User: The target is the acetolactate synthase small subunit from the Terrabacteria group, possibly just one domain of it.

Target sequence: MEQILSIVVRNQPGVLMRVAGMFSRRGFNIDSLAVGTTQNPEFSRMTVTMEADEPTIIQVTKQLAKLVEVERVKVLPPKSSATRSMILVKVKAGNKRPELLQLAEVFRAHAVDVTGESLIFVATGDEGKLRAFVDVMRPYGVTEMVQTGLVALERGDTSLAVEKSRFEWPQMDDGHAAI

Starting minibinder, 63 residues: SYVRKQAYKIFLKQLRKVLGGSKSEEQLKMMADALVRFLFLDNPEGVSDADLQKILKHIRKIQ

Computed backbone of the complex, before any changes:
């Protein structure tokens, strides 16, 4: 069963290696990993997808929670989560540029680079959409492609975010420092 | 399902019309299949005619 883990980590050197190391030591295969900043610059959000049963995903969350840099861990419910990834696809253009642009419009994909030899398209969506987009482009010659890991948020009003830093900035008078 | 098979036939027919001179039948069938998978992503049991026509609009614009 495909599982989605959302992990709030402190922005500190080596945190990615510590998280990935836990997965590696336990022999867990990650299908997708995305890491990025959040609205609070002290924290990053990691999104991990993997095949796991319930006992395994519980074990993974417990091991992650032991890491000092991990502030929050949650298994996101797939049916009530917003999920996306992004793909960049380089396609041979030749004299077929107008038809490539029309096919891209079907998927709301956009050209982000245009040369005499090729086009680069960007598309966002779930795996099914992105796979269909690549398949439509394949007859023209896909020369290069790159896809991000999945990003996800639980729908509704629930939040995993750390609203406020655990460490308020020391006021100079309060923190004994002169500013 | 019957609706998916009909959508496939419609896309393939239009793709043959606009790309039949430059793409092989195997390539056209692959493209039609991908378009059907995209059309039914959010609604496997049925889709509106408007959704189908949006895709066809772009295919028809291929010269």
């Amino acid at each position: 069963m495909e599982q989605i883990l959302s992990i709030v980590v402190r922005n500190q050197p080596g945190v990615l290696m510590r998280v990935a190391g836990m997965f590696s030591r336990r022999g867990f295969n990650i299908d997708s990993l995305a890491v990025g900043t959040t609205q609070n610059p002290e924290f990053s959000r990691m999104t991990v997808t993997m095949e796991a049963d319930e006992p395994t995903i519980i074990q993974v969350t417990k091991q992650l929670a032991k890491l000092v840099e991990v502030e929050r861990v949650k298994v996101l419910p797939p049916k009530s989560s917003a999920t996306r990834s992004m793909i960049l696809v380089k396609v041979k253009a030749g004299n077929k540029r107008p038809e490539l642009l029309q096919l891209a419009e079907v998927f709301r994909a956009h050209a982000v680079d245009v040369t005499g030899e090729s086009l680069i398209f960007v598309a966002t969506g779930d795996e099914g959409k992105l796979r269909a987009f690549v398949d439509v482009m394949r007859p023209y010659g896909v020369t290069e492609m790159v896809q991000t890991g999945l990003v996800a948020l639980e729908r509704g009003d629930t939040s995993l975010a750390v609203e406020k830093s655990r460490f308020e900035w020391p006021q100079m008078d309060d923190g004994h420092a002169a500013i | 399902s019957y609706v998916r098979k009909q959508a496939y036939k419609i896309f393939l027919k239009q793709l043959r019309k606009v790309l039949g001179g430059s793409k092989s039948e195997e390539q056209l069938k692959m493209m039609a299949d991908a378009l059907v998978r995209f059309l039914f992503l959010d609604n496997p049991e049925g889709v509106s005619d408007a959704d189908l026509q949006k895709i066809l609009k772009h295919i028809r614009k291929i010269q």

How does this design sit?

Advisor: Every structure and binding change here is a computed prediction, not an observation. The binder's second helix lays M31, A34, L35 and F38 across a largely hydrophobic target patch of L103, V106, F107, A132 and V136, while its R37 forms a salt bridge with target D135. Binder K23, Q27 and M30 gather around target P139, and the third helix follows target E99 to V106. This design is the first baseline.

User: Consider K23R with F38L. Does the pair raise, lower or preserve binding?

Advisor: It lowers predicted binding sharply. In the baseline, K23 touches target P139 and Y140, and F38 meets V106, F107 and K129. The candidate cannot be placed reliably, so its contacts are unknown. Losing the aromatic ring may matter, but the substitutions can't be separated.

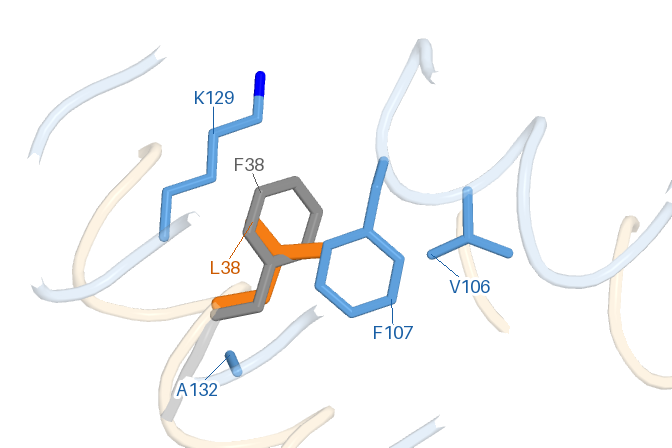
F38L near target V106, F107, K129 and A132, with the old side chain gray, the new one orange and target residues blue. Only one of the repeated predictions is pictured each time, with dashes for its possible hydrogen bonds; some don't hold up in repeat predictions, and the text doesn't count them.

User: With M30R and L35K, is binding tightened or loosened?

Advisor: Greatly loosened, by the look of the prediction. M30 normally rests against target R138 and P139, and L35 against F107 and V136. No dependable arrangement emerges. Positive charges beside an arginine and within a greasy patch could both be costly.

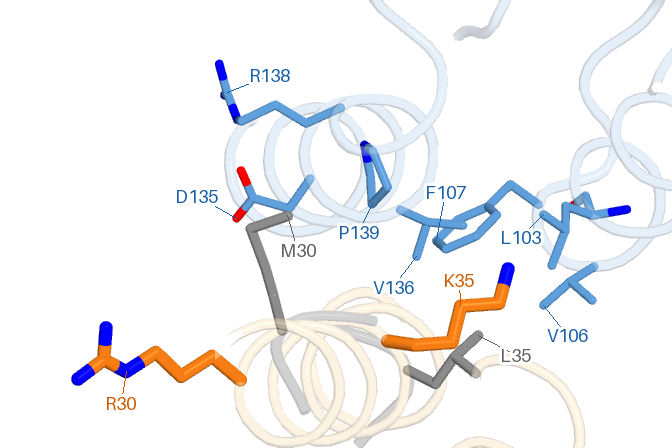
L35K and M30R overlaid on the earlier pose, near target F107, V136, R138 and P139.

User: Would you keep I59L or drop it?

Advisor: Either way; predicted binding hardly shifts. I59 has no lasting contact with the target, and leucine only grazes L103. The baseline stays.

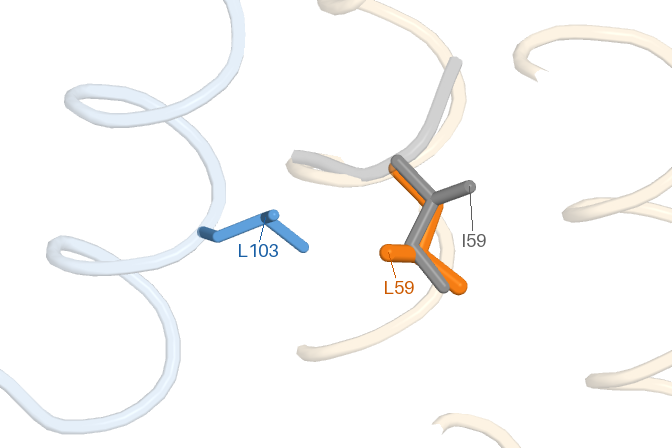
I59L beside target L103.

User: Does A34Y with L41T favour or disfavour binding?

Advisor: It strongly disfavours modelled binding. A34 sits against target A132 and D135, and L41 against G128 and K129. The candidate's placement is uncertain. Tyrosine may overfill alanine's space, and threonine offers less nonpolar surface than leucine.

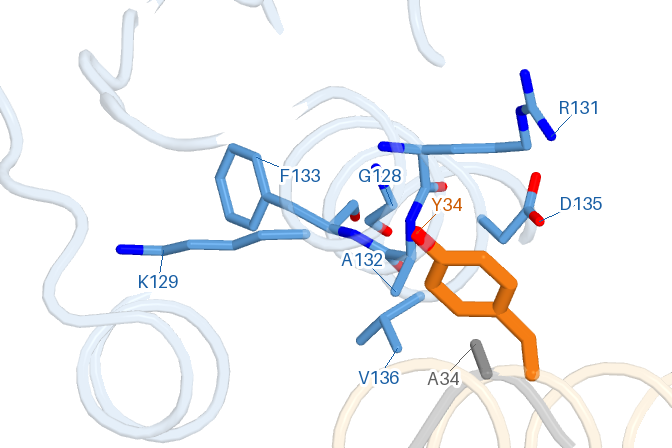
A34Y overlaid on the earlier pose, near target A132, D135 and V136.

User: Does L35V bind more tightly or more loosely than the baseline?

Advisor: Neither; it is expected to bind about as well. Valine keeps target F107 and trades V136 for V106. Elsewhere, binder L19, R37 and F38 gain contacts while M30, M31 and A34 lose some. A smaller hydrophobic residue seems tolerated, but the baseline keeps leucine.

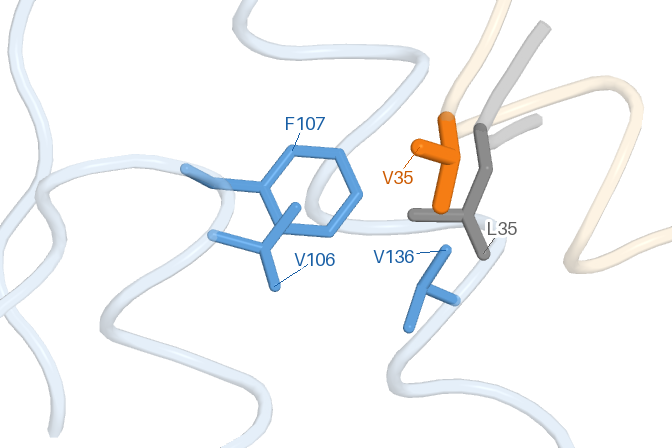
L35V with target V106, F107 and V136.

User: Give a verdict on L19I: tighter, looser or the same?

Advisor: Tighter, in the prediction. Both side chains, in the first helix, only brush target E99 and Y140, so their own contacts don't explain it. Binder M31 now reaches Y140, which may reflect a subtle repacking. L19I joins the baseline.

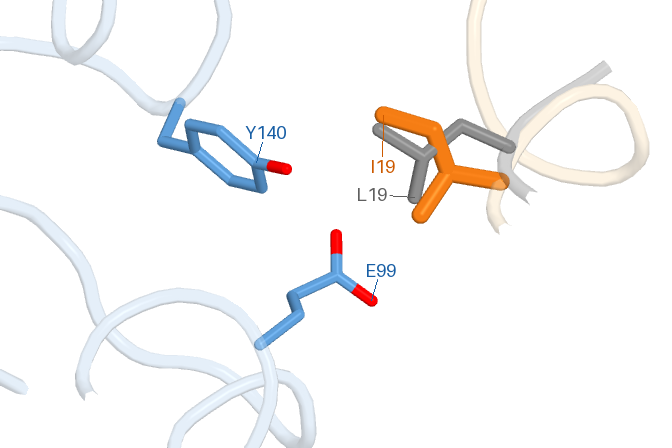
L19I with target E99 and Y140.

User: Consider M30D with F38L. What happens to binding?

Advisor: It is predicted to fall steeply. Aspartate loses methionine's hold on target R138 and P139, perhaps being too short and polar. L38 retains the ring's partners, V106, F107 and K129, though it may cover them less fully. Binder R37 gains target A132, but A34 loses D135 and L41 loses K129.

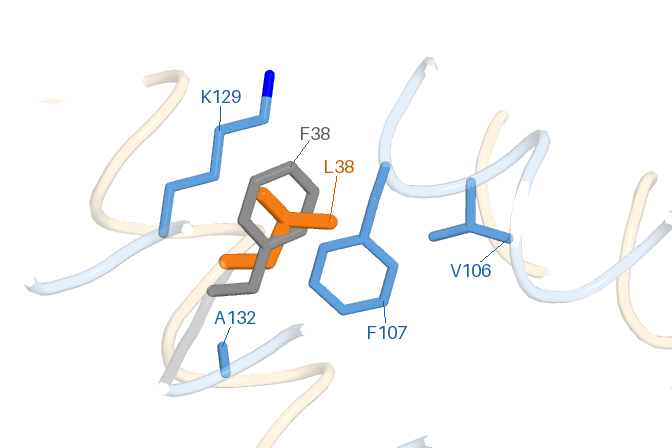
F38L among target V106, F107, K129 and A132.

User: With L41A, is binding tightened or loosened?

Advisor: Loosened, going by the model. Leucine covers target G128 and K129, whereas alanine scarcely reaches K129, and binder A34 loses D135 too. Binder D42 gains salt bridges to target R108 and K129, but these apparently can't replace leucine's packing.

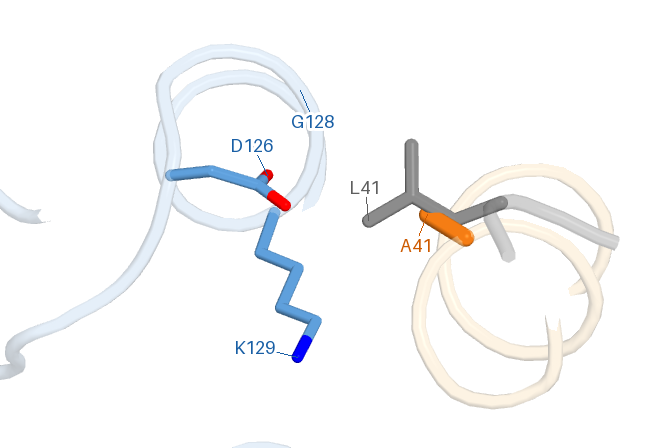
L41A near target D126, G128 and K129.

User: Would you keep or drop M30E with F38A?

Advisor: Drop it; predicted binding suffers badly. There is no trustworthy complex to inspect. Alanine probably leaves a gap over target V106 and F107, and glutamate may suit P139 less than methionine does, even with R138 nearby.

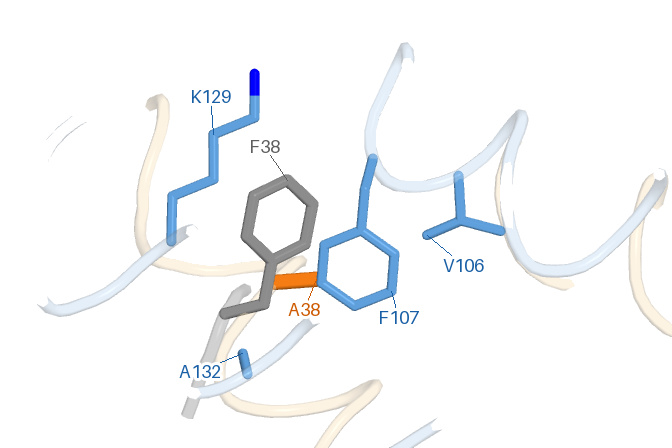
F38A near target V106, F107, K129 and A132.

User: Comment on whether F38Y with L41Q favours binding.

Advisor: It heavily disfavours binding, as computed. Both positions normally touch target K129, and both become more polar, with 38 keeping its ring. The candidate's position is unresolved, and this pair alone can't show which substitution is responsible.

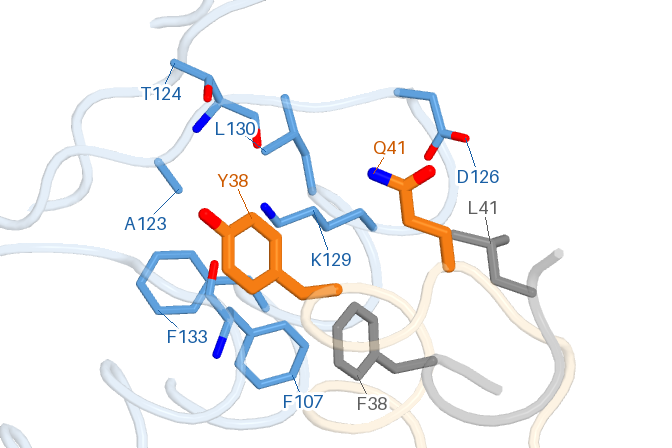
F38Y and L41Q overlaid on the earlier pose, near target F107, D126 and K129.

User: Does S24T bind more tightly or more loosely?

Advisor: Neither, according to the prediction. This loop position makes no persistent target contact as serine or threonine, so the added methyl has little to act on. The baseline is unchanged.

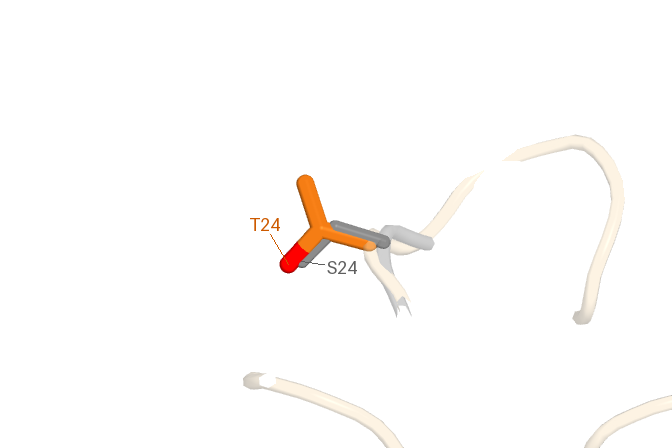
S24T, with no target residue close enough to draw.

User: What is the verdict on D42S with I62M?

Advisor: Tighter, as modelled. Serine removes a negative charge near target D126 and lightly touches K129. Methionine keeps isoleucine's partners, E99, Q102 and L103. Binder I19, A34 and R37 also gain contacts with target E99, V136 and A132, respectively. Reduced repulsion or a more adaptable side chain could be the reason, and both substitutions enter the baseline.

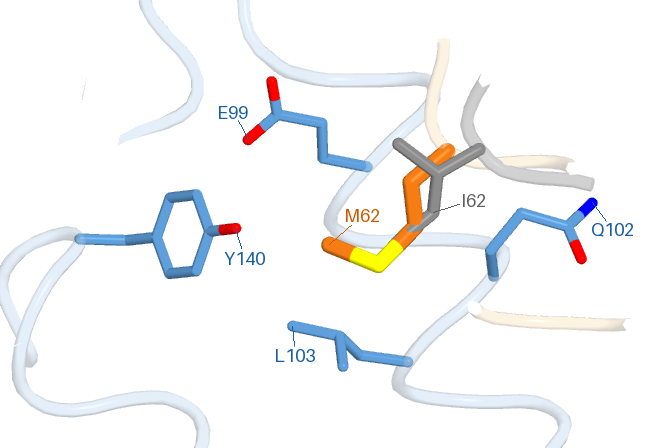
I62M with target E99, Q102, L103 and Y140.

User: Consider L52I. Does it raise, lower or preserve binding?

Advisor: It preserves predicted binding. Neither isomer at this third-helix position engages the target steadily, and the baseline stands.

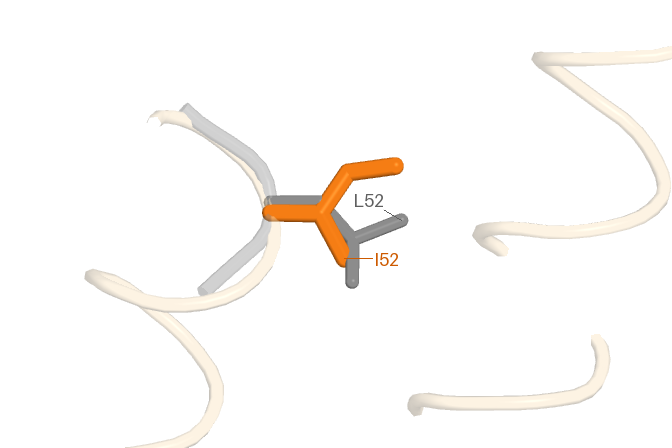
L52I, with no target residue within drawing range.

User: With A34V and R37K, is binding tightened or loosened?

Advisor: Much loosened, the model suggests. A34 nestles against target A132, D135 and V136, while R37 touches A132 and pairs with D135. The candidate finds no convincing fit. Branched valine may crowd the site, and lysine may not reproduce arginine's geometry despite sharing its charge.

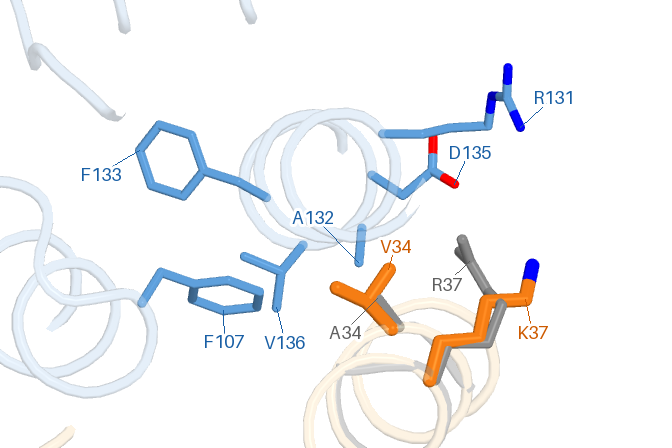
A34V and R37K overlaid on the earlier pose, near target A132, D135 and V136.

User: Would you keep or drop L41E with K61Q?

Advisor: Drop it; expected binding suffers. Glutamate keeps target G128 but loses K129 and brings a negative charge near D126. Position 61 touches Q102 either way, so L41E is the likelier cause, though it isn't isolated.

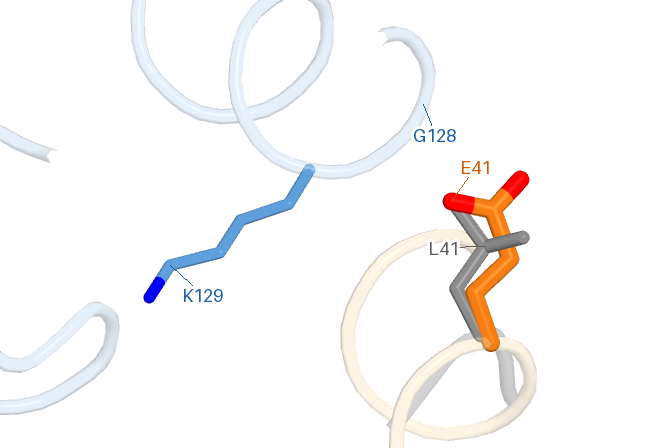
L41E beside target G128 and K129.

User: Does L35T favour or disfavour binding?

Advisor: It strongly disfavours predicted binding. Leucine lies against target F107 and V136, but with threonine the complex is no longer well defined. Similarly sized valine is tolerated in an earlier baseline, so the likely problem is a hydroxyl buried among hydrophobic residues.

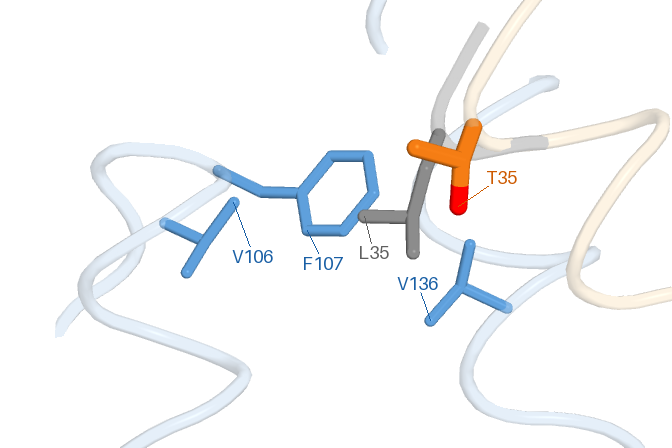
L35T near target V106, F107 and V136.

User: Does R37E with K61R bind more tightly or more loosely?

Advisor: More loosely, in the prediction. Glutamate forfeits the salt bridge to target D135 and only skims A132, while R61 maintains the Q102 contact. The charge reversal looks the more probable cause, though the two come together.

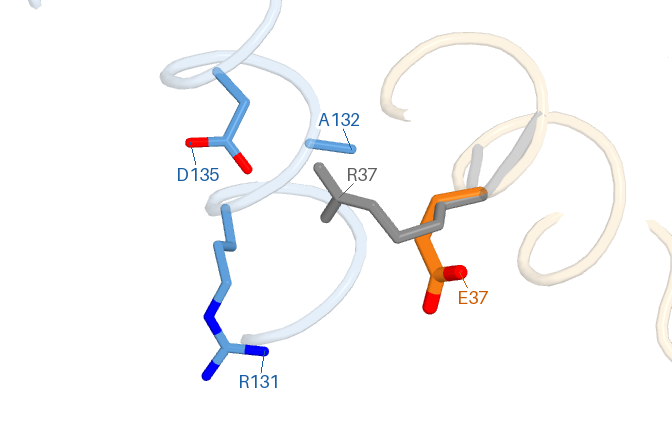
R37E near target R131, A132 and D135.

User: Give a verdict on F38Y with L52I.

Advisor: Tighter, by the computed result, and both join the baseline. Tyrosine keeps target V106, F107 and K129, binder L35 gains V106, and I52 still has no stable target contact. Since L52I alone changes little, F38Y probably supplies the gain, although the contacts show no clear role for its hydroxyl. That also casts suspicion on L41Q in the earlier F38Y candidate.

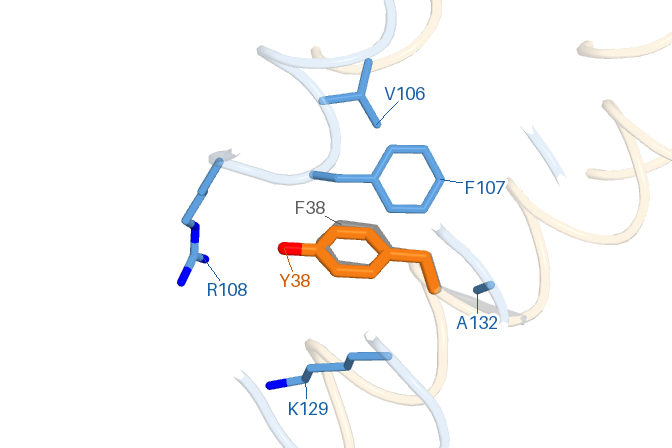
F38Y with target V106, F107, R108, K129 and A132.

User: Which design is best overall?

Advisor: This one, carrying L19I, F38Y, D42S, L52I and I62M. It is predicted to bind far better than the start, with a confidently modelled interface.

Final sequence: SYVRKQAYKIFLKQLRKVIGGSKSEEQLKMMADALVRYLFLSNPEGVSDADIQKILKHIRKMQ

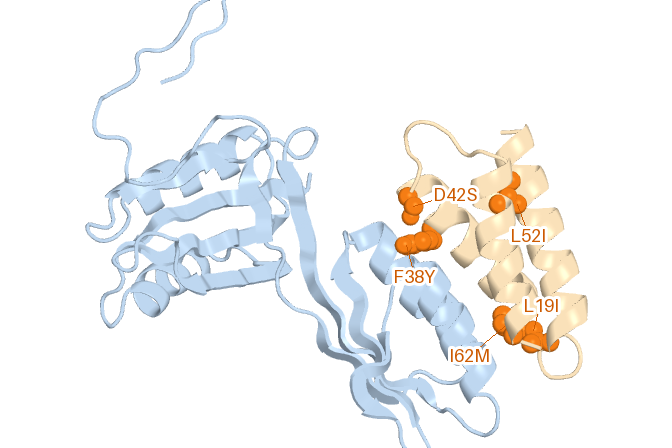
The whole final complex, with the target pale blue, the binder pale orange and side chains that differ from the start as orange spheres.

User: What does this target want from a binder?

Advisor: The predictions favour a helix with nonpolar side chains at binder positions 30, 31 and 35, covering target L103, V106, F107, V136 and P139. They favour an aromatic ring at 38, preferably tyrosine, leucine at 41 over target G128 and K129, a small alanine at 34, and arginine at 37 to pair with target D135. Some of these preferences are tentative, since 30, 34, 37 and 38 change only in pairs, and 31 is untested.

Around that core, the best design has isoleucine at 19 and neutral serine at 42. Its I55, H58, K61 and M62 follow the target's E99 to V106 helix, with H58 hydrogen-bonding to Q102. Conservative substitutions at 24, 52 and 59 make little predicted difference.

The predictions argue against polar residues at 35 and shrinking 41. Less certainly, they also discourage charge at 30, bulk at 34, losing the ring at 38, and acidic side chains facing target D126 or D135.